The binder covered a largely hydrophobic patch on a bacterial acetyltransferase, where a helix lay beside strands and loops, with charged and polar side chains around the rim.

Target sequence: MEYKSYNKMSNKILSILLSEKNFDNKMVVSTGSYILSELPCIVAYKNNDIMGLLTYKVYDEYIEIISLDSFVENKGIGSHLLNYAEIIASDLSKRSIRVITTNENIKALYFYQKNKYRITDVIFDAVTEARKIKPSIPEMGENGIVIRDEIVLTKYL

Starting minibinder, 76 residues in four helices: QPSKEEKQLAESILKFLIKQKASKKTIKEAIEVFGEIYGLTEKQVKELLKYLKEGKLKKLIKYVKELAKAAEAANQ

Modelled complex:
Amino acid sequence: MEYKSYNKMSNKILSILLSEKNFDNKMVVSTGSYILSELPCIVAYKNNDIMGLLTYKVYDEYIEIISLDSFVENKGIGSHLLNYAEIIASDLSKRSIRVITTNENIKALYFYQKNKYRITDVIFDAVTEARKIKPSIPEMGENGIVIRDEIVLTKYL
Amino acid sequence: QPSKEEKQLAESILKFLIKQKASKKTIKEAIEVFGEIYGLTEKQVKELLKYLKEGKLKKLIKYVKELAKAAEAANQ
């Protein structure tokens, strides 16, 4: 498994992937609206095949993970992408790395906490506000949970 | 101007979309961008699109790999 970082890419081919079914090239959270194909990213490769993708934004004191996708299940690709992002944050002398997910996204909450991320904030009704900008955000998950709040998870480096 | 890394990404994403059997429209767009990044001729792009139209996806992937390899050799 090979991991490569790509700084500040505007890439038509990446936007095609991220606009394909089951992906989204636009992310709206409390910290901003992002076009994922324009962010720096980390790509996981195996034998020149793409296996996963992490996008992030660099802030003064931390790196924020904007999206994380694993295209192959049960290979630890998500955790490895996360570790690579933490190395980048450390190399940039950042104090922490953080991610924002929703109250509905139980799998993300489990994944990040298992990787030693800690809940550090809850922004009530933040998804309700994000939906005003991006109406395609569903009101309820397939698990029957209303998608309403943002949860910030942080790992101190 | 495309870097070696950008070319690798383009080839990898095109192959992924083909293997996942994305729509013909999506794969067509990806072929066109791949051709731009690798500097393929119109004839080469047309051949890739022909394999797509005919549904010959294994040949399409093989040809993508061959074209990427040939383009890298020409730059050395």

All structures and outcomes here were computed rather than measured.

The binder's first helix laid Leu9, Ala10, Ile13 and Phe16 across the patch, while its Gln8, Glu11, Lys15 and Lys19 reached the polar rim. Its second helix added Thr26 and Val33 along the target's helix. Each round applied three substitutions to the working design, the best one so far.

Round 1 changed Glu11 to Pro, Ile13 to Val and Ser23 to Phe, and predicted binding worsened sharply. Binder Glu11 had hydrogen-bonded to target Asn48, and binder Ile13 had nestled against target Ile13, Leu14 and Leu17. The variant could not be placed reliably. Proline may have distorted the first helix, and the shorter valine may have left a gap.

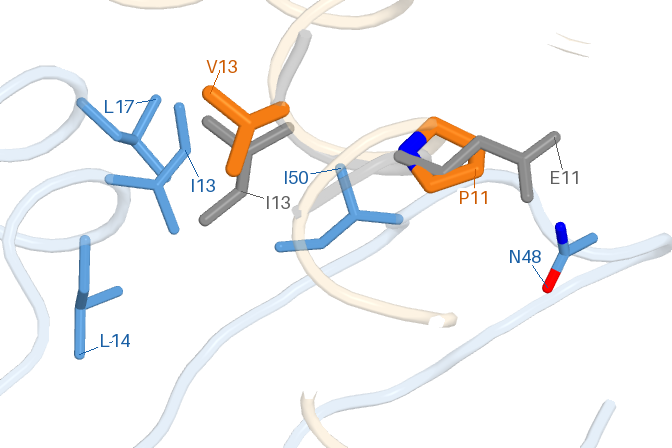
Ile13 to Val and Glu11 to Pro by target Ile13, Leu14, Leu17 and Asn48, with old side chains gray, new ones orange and target residues blue. Throughout, dashed lines are the polar contacts of just the one model drawn; some don't hold up in repeat predictions, and the text doesn't count them.

Introducing Pro2 to Ala, Glu11 to Arg and Ile61 to Val in round 2 greatly lowered predicted binding. Of these binder residues, only Glu11 had made a steady contact, with target Asn48. That single exposed hydrogen bond hardly explained so large a loss.

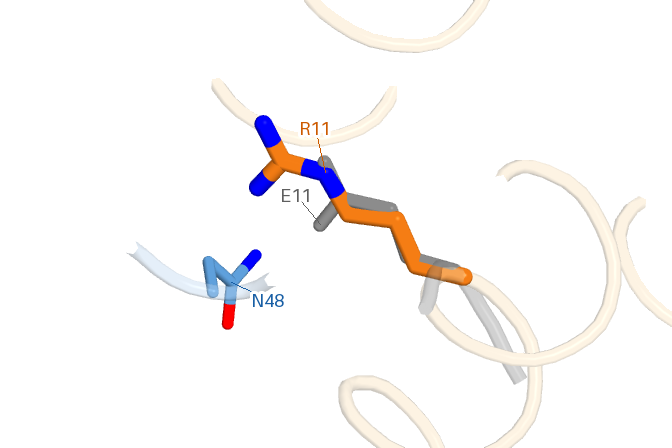
Glu11 to Arg beside target Asn48.

In round 3, Gln8 to Phe, Ser12 to Thr and Val33 to Trp appeared to leave modelled affinity far lower. Binder Gln8 and Ser12 had both touched target Tyr45 and hydrogen-bonded to target Asn48, a bond that a phenylalanine side chain cannot supply. Tryptophan may also have been too bulky where binder Val33 had met target Lys12 and Ile13.

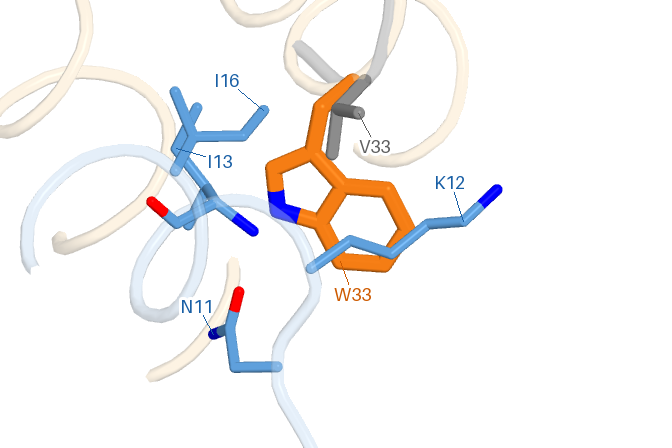
Val33 to Trp near target Lys12, Ile13 and Ile16.

What Glu5 to Val, Leu9 to Val and Ile13 to Ala did in round 4 was weaken predicted binding severely. Binder Glu5 had rested on target Tyr6, binder Leu9 on target Met9 and Val43, and binder Ile13 on the target's helix. Shortening all three probably removed much of the buried surface.

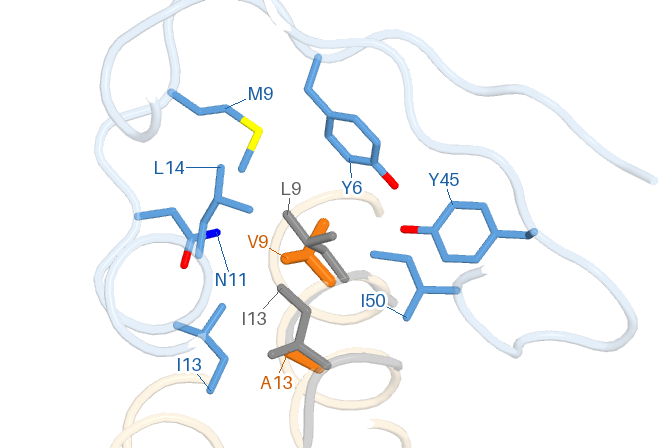
Leu9 to Val and Ile13 to Ala facing target Met9, Ile13 and Leu14.

Round 5 introduced Glu6 to Phe, Lys15 to His and Ala22 to Asp, and what followed was a steep decline in computed binding. Binder Glu6 had only grazed target Met9, but binder Lys15 had formed a salt bridge with target Asp49, which a mostly neutral histidine would struggle to keep. In the binder's loop, Asp22 may have been repelled by target Glu20, which the alanine had touched.

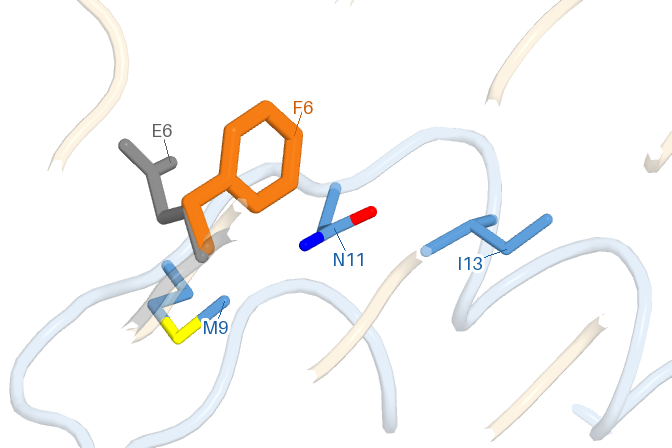
Glu6 to Phe near target Met9, Asn11 and Ile13.

With Glu5 to Asp, Glu6 to Arg and Glu11 to Arg in round 6, the modelled grip on the target loosened greatly. These glutamates had lain by target Tyr6, Met9 and Asn48, respectively. Two charge reversals on the lysine-rich first helix may have been unfavorable, but there was no dependable bound structure to show why.

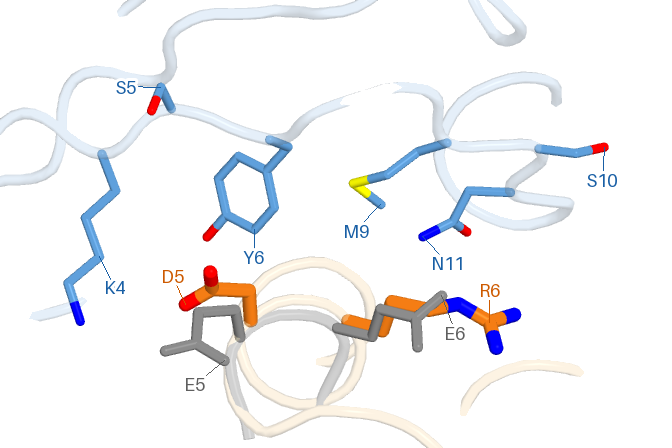
Glu6 to Arg and Glu5 to Asp by target Lys4, Tyr6 and Met9.

In round 7 it was the turn of Glu11 to Met, Lys15 to Phe and Leu17 to Phe: predicted binding became much worse. The first two removed polar groups that had engaged target Asn48 and Asp49, and the third put a ring where leucine had leaned on target Glu20. Greasy side chains plausibly suited this rim poorly.

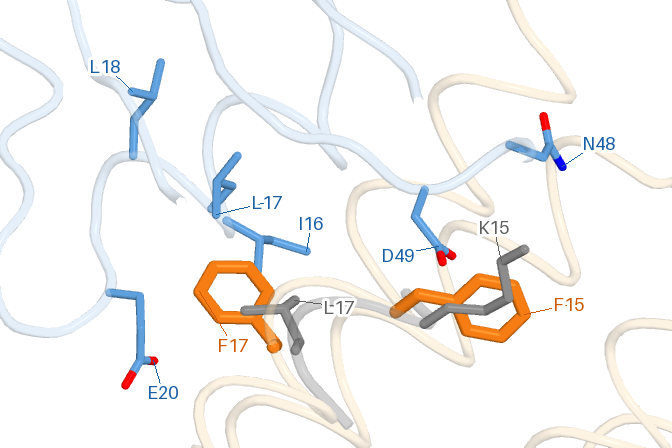
Leu17 to Phe and Lys15 to Phe with target Glu20, Asn48 and Asp49.

Introducing Glu29 to Gln, Lys69 to Glu and Ala71 to Val in round 8 cut computed binding drastically. Binder Glu29 had just brushed target Ile16, and the other two sat on the fourth helix without lasting target contacts. The contacts did not account for this result.

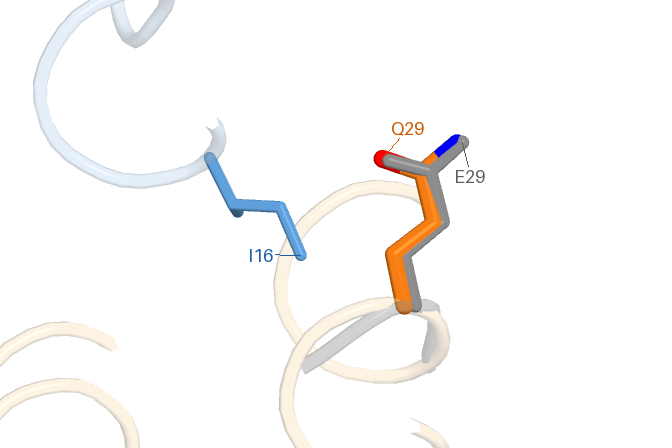
Glu29 to Gln beside target Ile16.

Round 9, with Ala10 to Val, Phe16 to Leu and Thr26 to Tyr, seemed to leave predicted affinity much lower. Binder Ala10 had fitted against target Ile13, binder Phe16 against target Leu17, Ile50 and Phe71, and binder Thr26 had hydrogen-bonded to target Glu20. Valine or tyrosine may have crowded the target's helix, though their effects were not separated.

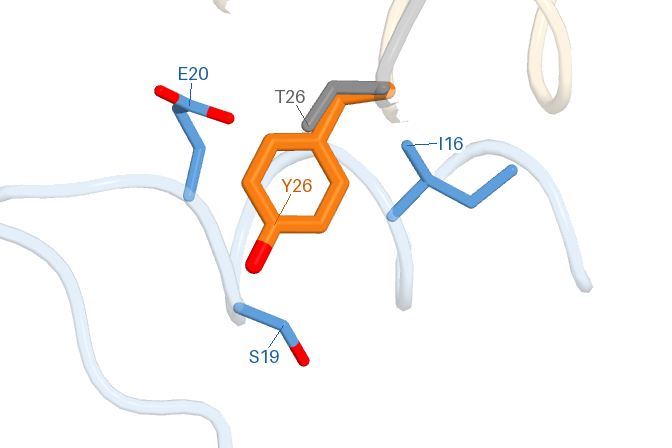
Thr26 to Tyr near target Ile16, Ser19 and Glu20.

What Leu9 to Phe, Lys15 to Gln and Ala30 to Met did in round 10 was weaken modelled binding greatly. Glutamine lacked the charge that had paired with target Asp49. The other two added bulk, perhaps too much, where binder Leu9 had met target Met9 and Val43 and binder Ala30 had skimmed target Ile13 and Ile16.

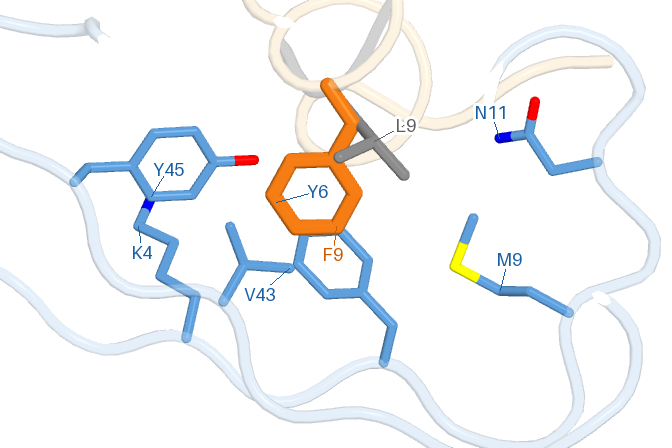
Leu9 to Phe among target Tyr6, Met9, Val43 and Tyr45.

Round 11 brought in Ala10 to Gly, Glu11 to Asp and Ala30 to Arg, and the result was a large decline in predicted binding. Glycine removed the methyl group that had touched target Ile13, and both glycine and aspartate tend to weaken helices. Arginine was probably awkward next to the target's hydrophobic Ile13 and Ile16.

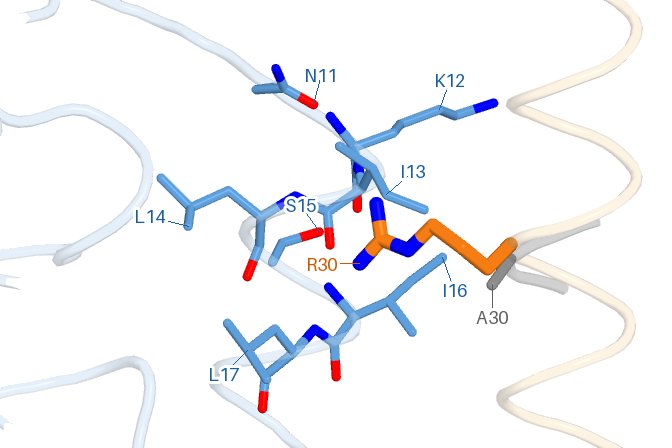
Ala30 to Arg facing target Lys12, Ile13 and Ile16.

The computed grip of the round 12 variant, carrying Gln8 to Arg, Phe16 to Leu and Leu48 to Met, loosened sharply. Binder Gln8 had hydrogen-bonded to target Lys4 and Asn48, binder Phe16 had lain on the hydrophobic patch, and binder Leu48, on the third helix, had no regular target partner. No cause could be singled out, and the starting sequence remained the working design.

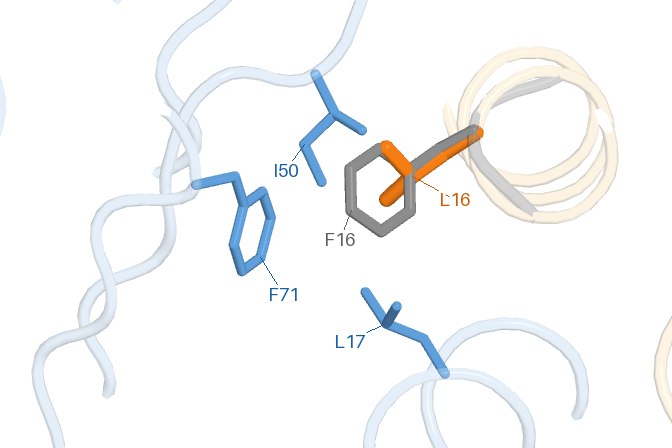
Phe16 to Leu with target Leu17, Ile50 and Phe71.

In round 13 it was Glu5 to Asp, Gln8 to Arg and Glu29 to Arg that were tested: predicted binding improved. Binder Asp5 still lay against target Tyr6, and added a backbone hydrogen bond to it and a salt bridge with target Lys4. Binder Arg8 kept the contacts with target Tyr45 and Asn48, while reaching target Glu2 for a salt bridge and the backbone of target Asn47 for a hydrogen bond. Binder Arg29 settled on target Ile16, though near the like charge of target Lys12.

Elsewhere, binder Ser12 gained contact with target Asp49, and binder Glu11 lost its hydrogen bond. Charge pairing with the target's strand plausibly helped, although Asp5 and Arg8 had each appeared in a poor variant. All three substitutions entered the working design.

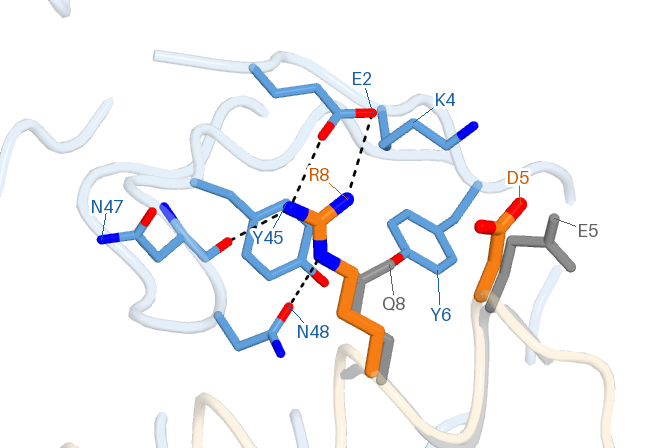
Gln8 to Arg and Glu5 to Asp by target Glu2, Lys4, Tyr6, Tyr45 and Asn48.

Introducing Asp5 to Leu, Phe16 to Leu and Thr26 to Glu in round 14 lowered predicted binding steeply. Besides shrinking binder position 16, this gave up the charge paired with target Lys4 and replaced a hydrogen-bond donor to target Glu20 with a like charge. Either electrostatic change could have hurt, and the variant was dropped.

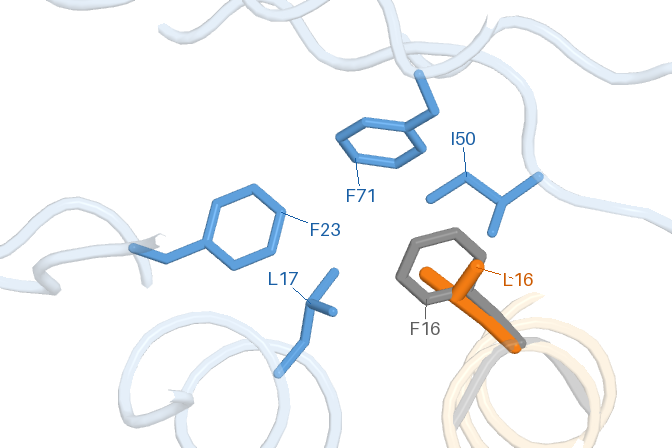
Phe16 to Leu near target Leu17, Phe23, Ile50 and Phe71.

In round 15, Phe16 to Leu, Lys19 to Arg and Ser23 to Pro appeared to leave modelled affinity higher. Binder Leu16 covered target Leu17, Ile50 and Phe71 as the ring had, suggesting that its earlier poor showings depended on the accompanying substitutions. Binder Arg19 kept the salt bridge with target Asp49. Binder Pro23 came lightly against target Glu20 and may have stiffened the loop.

Binder Gln20 also gained a hydrogen bond to target Lys21. Binder Asp5 lost its backbone hydrogen bond, and binder Leu17 and Val33 drew away from target Leu17 and Ile16, respectively. The three substitutions were carried forward, with no way to divide the credit.

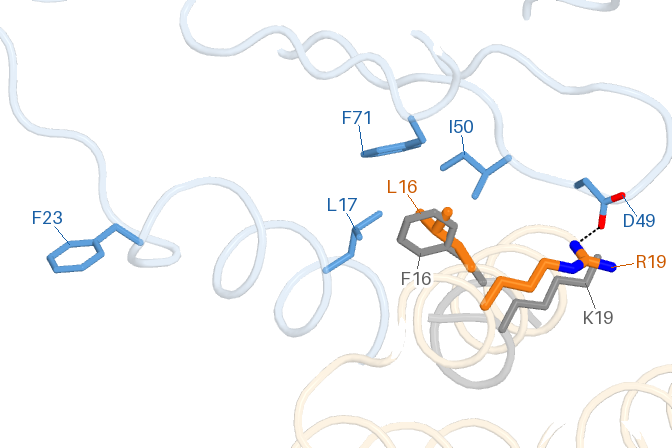
Phe16 to Leu and Lys19 to Arg with target Leu17, Asp49, Ile50 and Phe71.

What Glu11 to Ala, Val33 to Ala and Leu57 to Tyr did in round 16 was strengthen predicted binding. Binder Glu11 had by then only grazed target Asn48, and its helix-favoring replacement made no steady contact, nor did either residue at binder position 57. Binder Ala33 still met target Lys12 and Ile13, and binder Ile37 newly reached target Asn11, perhaps because alanine let the second helix sit closer. All three substitutions were kept.

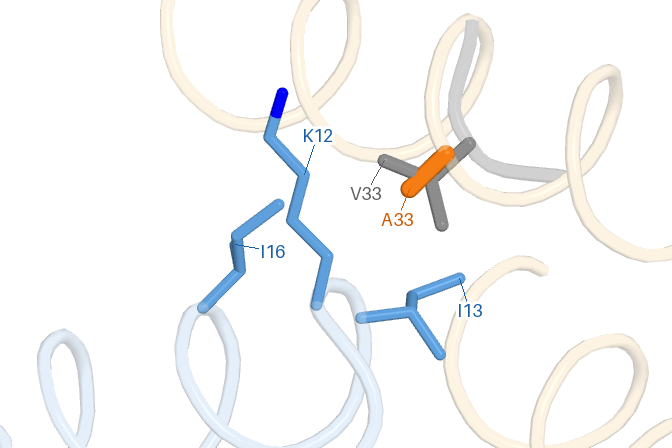
Val33 to Ala against target Lys12, Ile13 and Ile16.

Round 17 introduced Tyr38 to Gln, Glu42 to Asp and Glu47 to Gln, and what came out was a large fall in computed binding. None of these positions, on the binder's second and third helices, had consistently touched the target. The contacts offered no explanation, though the binder's own fold may have suffered.

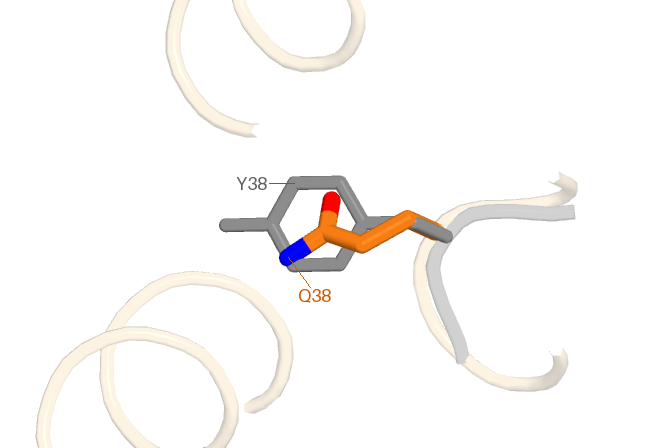
Tyr38 to Gln, with no target residue close enough to draw.

The best design was the one from round 16, predicted to bind far better than the start: QPSKDEKRLAASILKLLIRQKAPKKTIKRAIEAFGEIYGLTEKQVKELLKYLKEGKYKKLIKYVKELAKAAEAANQ

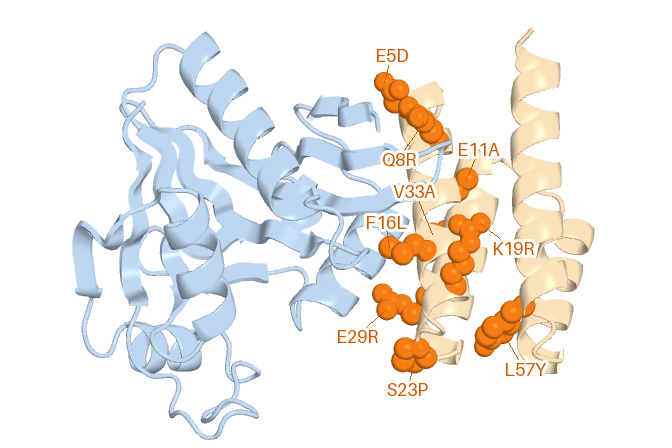
The final complex, with the target pale blue, the binder pale orange and side chains that differ from the start as orange spheres.

The predictions favored a hydrophobic stripe of binder Leu9, Ala10, Ile13 and Leu16 over target Met9, Ile13, Leu14, Leu17, Val43, Ile50 and Phe71, with no ring needed at binder position 16. Around it they favored binder Asp5 by target Tyr6, an arginine at binder position 8 for target Glu2, and positive charges at binder positions 15 and 19 for target Asp49. Neutral hydrogen-bonding side chains, binder Gln20 and Thr26, suited target Lys21 and Glu20. Small ones suited binder positions 12, 30 and 33, while the long binder Arg29 covered target Ile16.

The predictions disfavored combinations that put proline or glycine within the first helix, shrank binder positions 9 and 13, removed the charge at 15, added bulk at 26, 30 or 33, or placed an acid near target Glu20. Since substitutions always came in threes, each preference remained an inference.